Fitting a minibinder to a MarR family regulator from Ferrimonas

How can a small helical protein grip a surface that mixes aromatic rings, oily side chains and charged groups? It has to cover the nonpolar patches without crowding them, while leaving polar groups either a partner or access to water. That is the problem posed by this largely helical site on a MarR family DNA-binding transcriptional regulator from Ferrimonas.

Target sequence: MALERHITRRWRELPQDAGMALSYGEYDYLQTLAELGSVRLSDLALEMRVSKPTASSMVKRLQAKGLLQRNACPEDGRASLLSLSESGRTLLNRDGETYARFVGELLAGLTEPEHQQLATLLQRMVQQSQSGQR

The starting minibinder, 66 residues in two helices: SEEEELRILAKLIRIARELIKAIRRLEEERGSSSEALKELLKAAEELYRALRGDYEKLARRIEEEQ

All structures and binding effects here are computed predictions, not experimental findings. Each mutant is made from and compared with the template, meaning the best design so far, and every replacement is in the binder.

Glu39, in the binder's second helix, only grazes target Gln116 and Ala119. Does p.Glu39Asp bring about stronger binding than that of the template?

Result: Yes, stronger binding is predicted, and the mutant becomes the template. Asp39 rests against target Gln116 and hydrogen bonds to it, suggesting that the shorter side chain positions the same charge better. The gain comes even though binder Arg17 loses contact with target Tyr27 and Asp28.

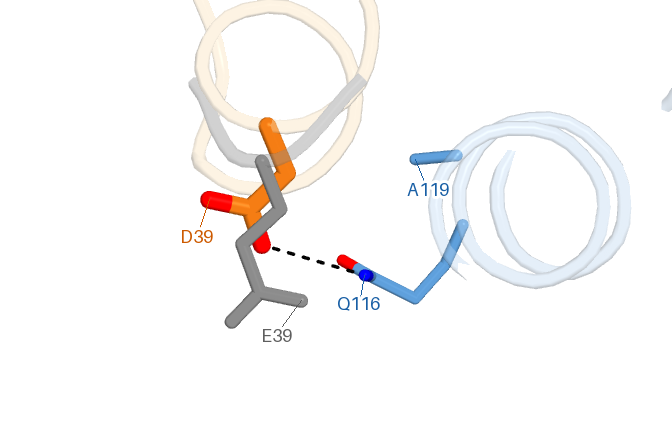
The p.Glu39Asp site, with the old side chain gray, the new one orange, and target Gln116 and Ala119 blue. Each close-up shows one of several predicted models, with close polar atoms joined by dashes; a bond that most other predictions lack is treated as absent in the text.

Ala44, also in the binder's second helix, just reaches target Leu122. Does p.Ala44Leu confer improved recognition of the target?

Result: No, predicted recognition worsens greatly. Leu44 meets target Leu122, but binder Asp39 loses target Gln116, and binder Ala43 loses target Ala119. The extra bulk may wedge the facing helices apart.

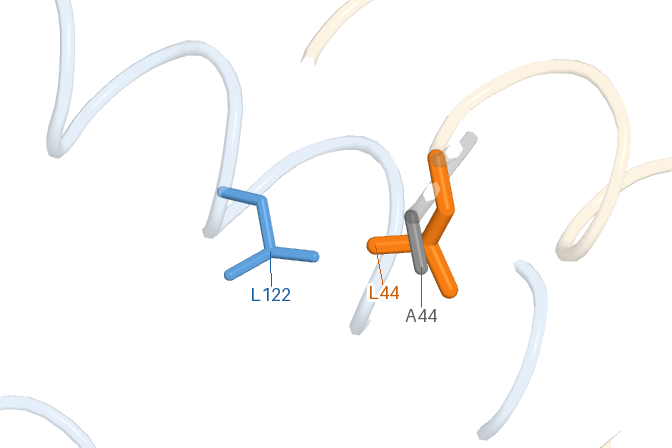
The p.Ala44Leu site with target Leu122.

Ala22, in the binder's first helix, brushes target Val103 and Leu107, while Glu63 in the second has no lasting target contact. What verdict describes the predicted binding consequence of p.Ala22Phe with p.Glu63Asp?

Result: Improvement. Both replacements enter the template. Phe22 lies across target Val103, Gly104 and Leu107, Asp63 finds no regular partner, and binder Arg17 regains target Tyr27 and Asp28. A ring covering a nonpolar patch is a plausible cause, although neither replacement is tested alone.

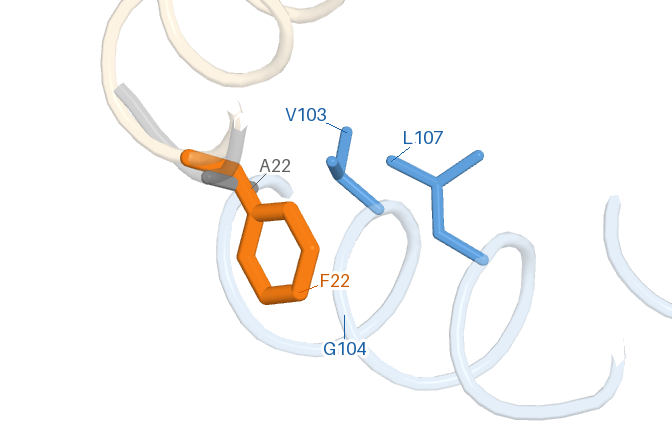
The p.Ala22Phe site with target Val103, Gly104 and Leu107.

Arg17, in the binder's first helix, forms salt bridges with target Asp28 and Glu35, hydrogen bonds to Thr32 and touches Tyr27 and Gln31. The binder's own Glu35, in the second helix, skims target Gln116. How can the effect of p.Arg17Leu with p.Glu35Asn be summarised?

Result: Greatly reduced binding is predicted. Leu17 keeps only target Tyr27, Asn35 still skims Gln116, and binder Arg14 loses its hydrogen bond to the target Leu22 backbone. The missing salt bridges probably matter, though the two replacements cannot be separated.

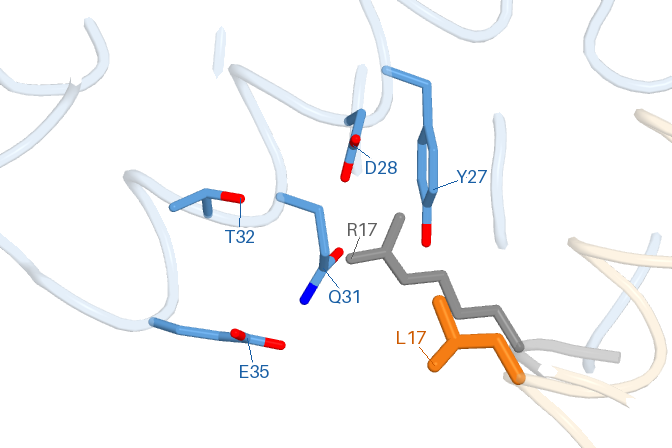
The p.Arg17Leu site with target Tyr27, Asp28, Gln31, Thr32 and Glu35.

Glu18, in the binder's first helix, lies against target Tyr99 and Ala100. What happens to binding when the binder carries p.Glu18Ile?

Result: Binding is expected to deteriorate sharply. No reliable bound arrangement emerges, so new contacts cannot be described. Isoleucine branches close to the backbone and may fit poorly where the longer, flexible glutamate lies.

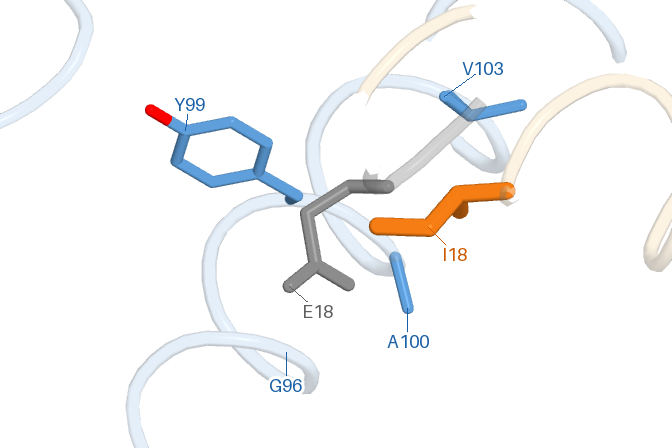
The p.Glu18Ile site with target Gly96, Tyr99, Ala100 and Val103.

Arg7, early in the binder's first helix, makes no persistent target contact. Does p.Arg7Ser bring about stronger binding than that of the template?

Result: No; predicted binding roughly matches the template, which is retained. Ser7 also lacks a partner, although binder Arg14 now leans on target Gly19. Position 7 seems to contribute little here.

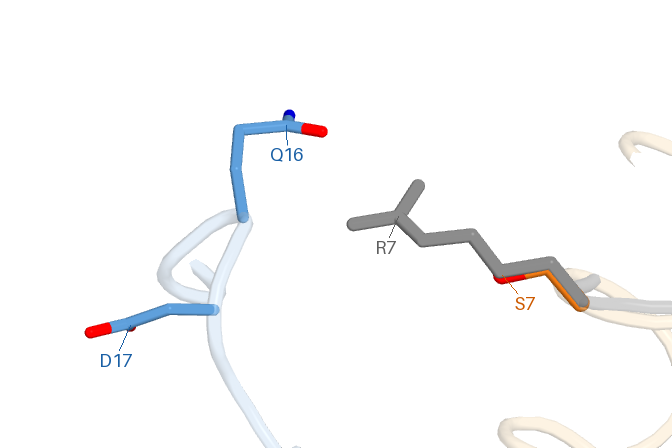
The p.Arg7Ser site with target Gln16 and Asp17.

Binder Arg17 pairs with target Asp28 and Glu35 and also contacts Tyr27, Gln31 and Thr32. Ser34, in the binder's loop, hydrogen bonds to target Glu112. Does p.Arg17Glu with p.Ser34Thr confer improved recognition?

Result: No, modelled recognition worsens. Glu17 makes only a hydrogen bond to target Tyr27. Thr34 keeps the bond to target Glu112 and sits against it, but binder Arg30 loses its salt bridge there, and binder Arg14 loses target Leu22. An acid facing two target acids is a likely liability, though the loop change may contribute.

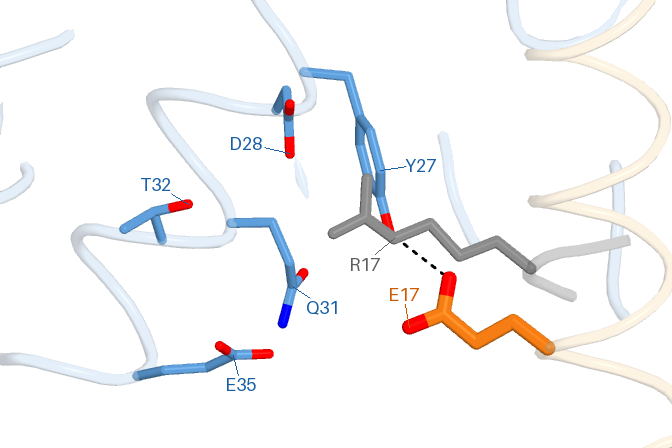
The p.Arg17Glu site with target Tyr27, Asp28, Gln31, Thr32 and Glu35.

Arg14, in the binder's first helix, hydrogen bonds to the target backbone at Gly19 and Leu22, rests on Tyr27 and Tyr99, and forms a salt bridge with Asp95. What is the predicted binding consequence of p.Arg14Ile?

Result: Negligible. The template stays. Ile14 gives up the polar links and nestles among target Tyr24, Tyr27 and Tyr99, while neighbouring contacts shift. Nonpolar contact may offset the loss, which suggests that the charge is dispensable.

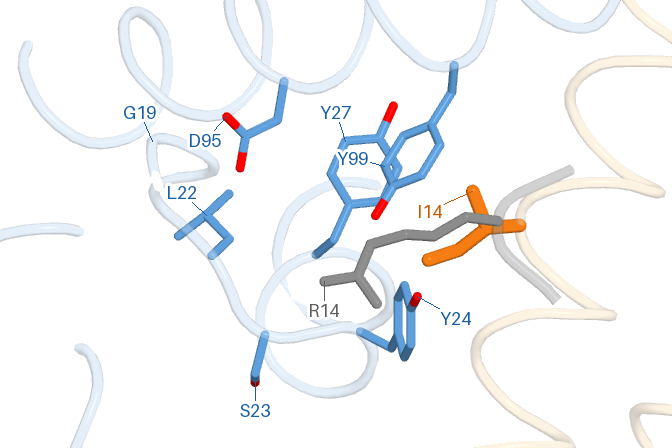
The p.Arg14Ile site with target Gly19, Leu22, Tyr24, Tyr27, Asp95 and Tyr99.

Binder Glu18 touches target Tyr99 and Ala100. How can the effect of the charge reversal p.Glu18Arg be summarised?

Result: Much reduced binding is computed. Arg18 keeps both contacts and adds target Gly96, and binder Lys11 gains target Trp11, so the contacts do not explain the decline.

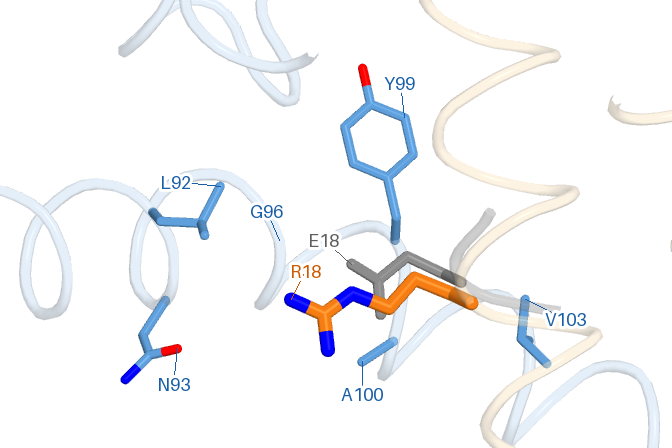
The p.Glu18Arg site with target Gly96, Tyr99 and Ala100.

Binder Arg14 lies against target Tyr27 and Tyr99 while reaching Asp95 and the target backbone. What happens to binding with p.Arg14Trp?

Result: Predicted binding deteriorates severely, and the binder cannot be placed with any certainty. The rigid double ring may be too bulky for the space beside the tyrosines.

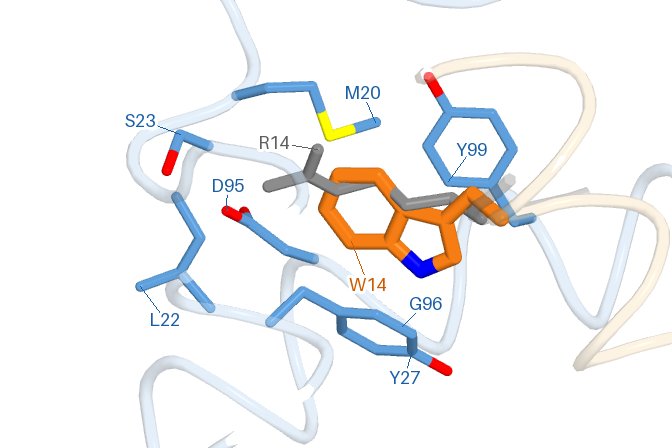
The p.Arg14Trp site with target Leu22, Tyr27, Asp95 and Tyr99.

Binder Glu18 extends to target Tyr99 and Ala100. Does p.Glu18Asp, which keeps the charge on a shorter side chain, bring about stronger binding?

Result: No, predicted binding weakens greatly, with no dependable model of the complex. Since isoleucine and arginine also fare badly, this position seems to need glutamate's reach and acidic tip together.

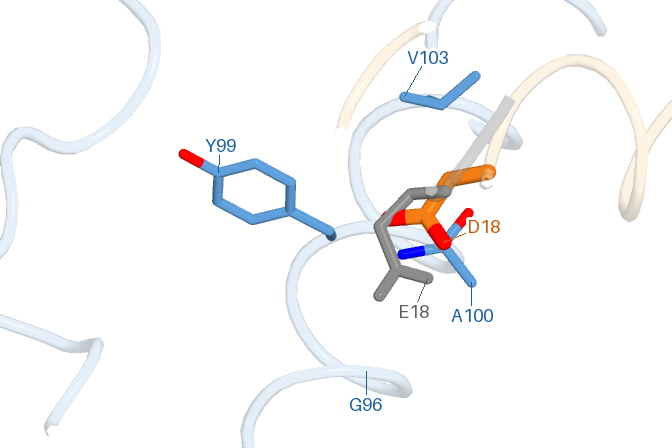
The p.Glu18Asp site with target Gly96, Tyr99, Ala100 and Val103.

Ile13, in the binder's first helix, leans on target Tyr24. Does p.Ile13Lys confer improved recognition?

Result: No, computed recognition is far worse, and the binder's placement is unresolved. A charge here may disturb nonpolar packing, either against the tyrosine or within the binder itself.

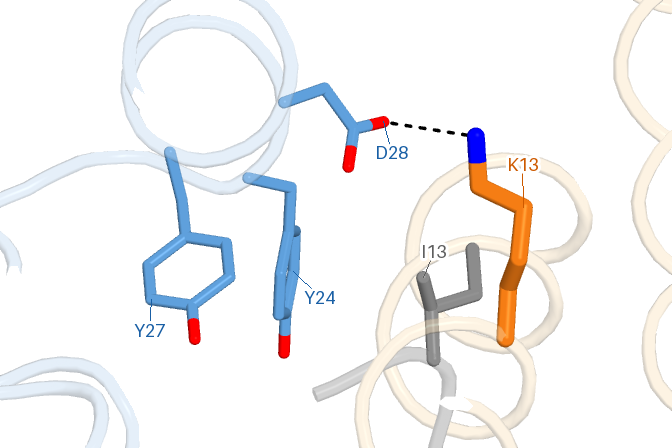
The p.Ile13Lys site with target Tyr24, Tyr27 and Asp28.

Binder Arg14 combines contact with target Tyr27 and Tyr99 with polar links to Gly19, Leu22 and Asp95. Which word describes the predicted binding consequence of p.Arg14Tyr?

Result: Decline, and a large one. Tyr14 touches both target tyrosines but loses the polar links. New contacts from binder Lys11 to target Trp11 and from binder Tyr48 to target Asp28 do not compensate. Isoleucine loses the same links without evident cost, so ring bulk or shape is the likelier problem.

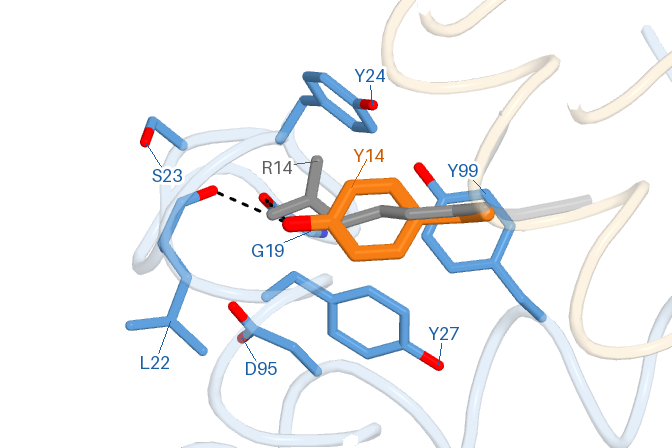
The p.Arg14Tyr site with target Gly19, Leu22, Tyr27, Asp95 and Tyr99.

Leu19, in the binder's first helix, sits against target Val103 and Leu107. How can the effect of p.Leu19Trp be summarised?

Result: Sharply reduced binding is predicted. Trp19 keeps target Leu107 and reaches Leu118 and Leu122 but leaves Val103, while binder Leu37 loses target His115. The large ring may displace the binder's second helix.

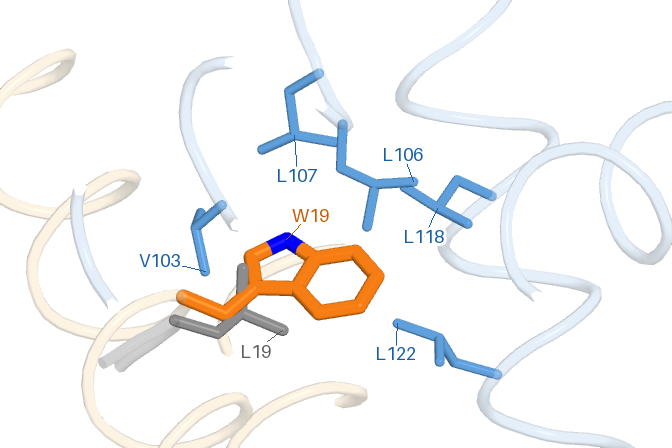
The p.Leu19Trp site with target Val103, Leu107, Leu118 and Leu122.

Binder Arg14 stretches past target Tyr27 and Tyr99 to Gly19, Leu22 and Asp95. What happens to binding when the binder carries p.Arg14Asn?

Result: Binding is expected to improve, and this mutant becomes the template. Asn14 still touches both tyrosines and hydrogen bonds to target Tyr99 and the Tyr24 backbone. Binder Lys11 trades target Tyr99 for Leu14 and Tyr24, while binder Ile13 and Arg17 lose target Tyr24 and Tyr27, respectively. A compact amide seems to supply hydrogen bonds without crowding the site.

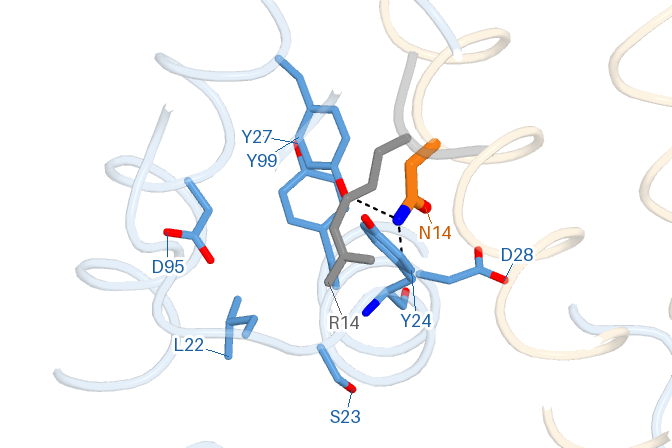
The p.Arg14Asn site with target Leu22, Tyr24, Tyr27, Asp95 and Tyr99.

Lys11, in the binder's first helix, now hydrogen bonds to the target backbone at Arg12 and Leu14 and touches Leu14 and Tyr24. Binder Asn14 engages target Tyr24, Tyr27 and Tyr99. Does p.Lys11Phe with p.Asn14Met bring about stronger binding?

Result: No, modelled binding weakens greatly. Phe11 meets target Ile7, Trp11 and Tyr24, and Met14 meets the tyrosines, but both positions lose their hydrogen bonds. Binder Ile15 also loses target Trp11 and Tyr99. Added nonpolar contact apparently cannot repay these losses, though neither replacement can be blamed alone.

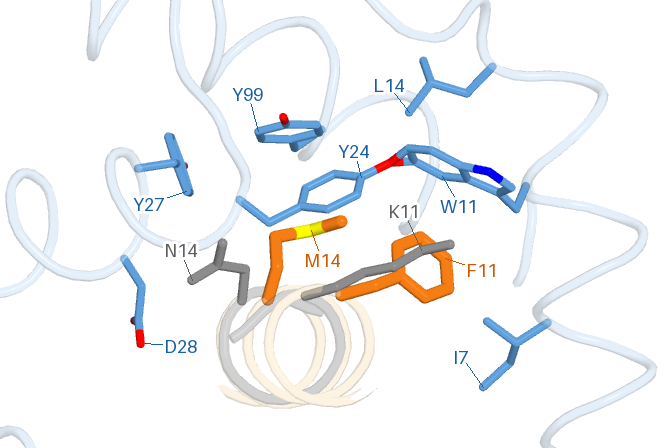
The p.Lys11Phe and p.Asn14Met sites with target Ile7, Trp11, Leu14, Tyr24, Tyr27 and Tyr99.

Binder Lys11 holds the target backbone at Arg12 and Leu14, and Ala36, in the binder's second helix, touches target Gln116. Does p.Lys11Asp with p.Ala36Gly confer improved recognition?

Result: No, predicted recognition worsens severely, leaving no trustworthy bound structure. A negatively charged aspartate cannot donate lysine's hydrogen bonds, and glycine tends to loosen helices, so either or both may be responsible.

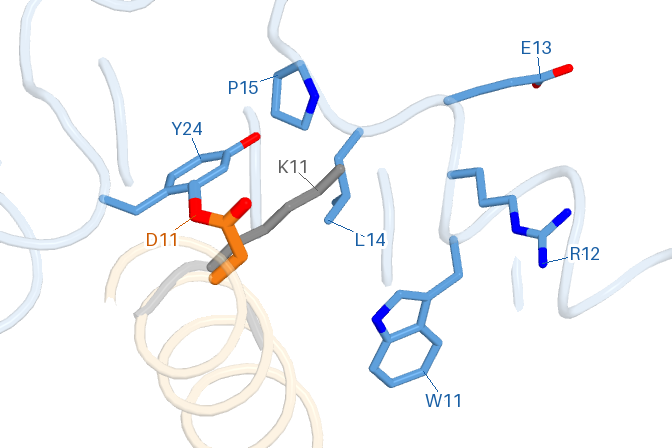
The p.Lys11Asp site with target Trp11, Arg12, Leu14 and Tyr24.

The best design overall carries p.Arg14Asn, p.Ala22Phe, p.Glu39Asp and p.Glu63Asp. It is predicted to bind far better than the starting design, and its interface is modelled with confidence. In this complex, binder Asp63 also hydrogen bonds to target Ser51 and Thr54.

Final sequence: SEEEELRILAKLINIARELIKFIRRLEEERGSSSEALKDLLKAAEELYRALRGDYEKLARRIDEEQ

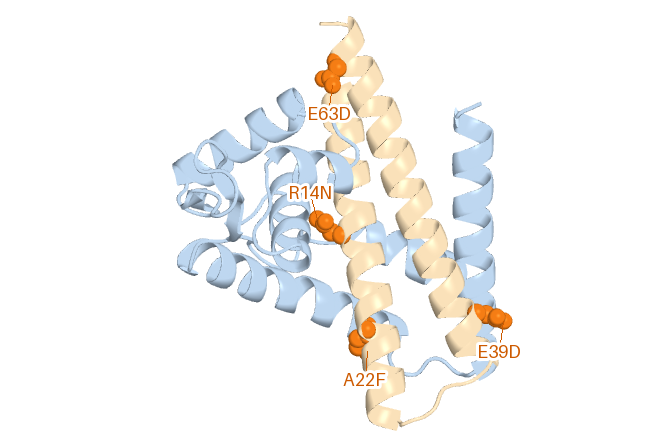
The whole final complex, with the target pale blue, the binder pale orange and side chains that differ from the start as orange spheres.

What does this target want from a binder? On the binder's first helix, the predictions favor a compact hydrogen bonding Asn14 among the target's tyrosines, and Glu18 beside target Tyr99. Evidence from paired replacements also points to a positive Arg17 facing target Asp28 and Glu35, a hydrogen bond donor such as Lys11 for the target backbone, and an aromatic Phe22. That ring joins binder Leu19 over target Val103 and Leu107, while binder Ile13 and Ile15 remain nonpolar.

On the binder's second helix, the predictions favor a short Asp39 at target Gln116 and a small Ala44, with binder Leu40, Ala43 and Leu47 lining the facing target helix. They argue against large rings at binder positions 14 and 19, added bulk at 44, lysine at 13, replacing Glu18, and probably removing the positive charge at 11 or 17. Extra contact from a larger side chain seems worthwhile only where the site has room for it.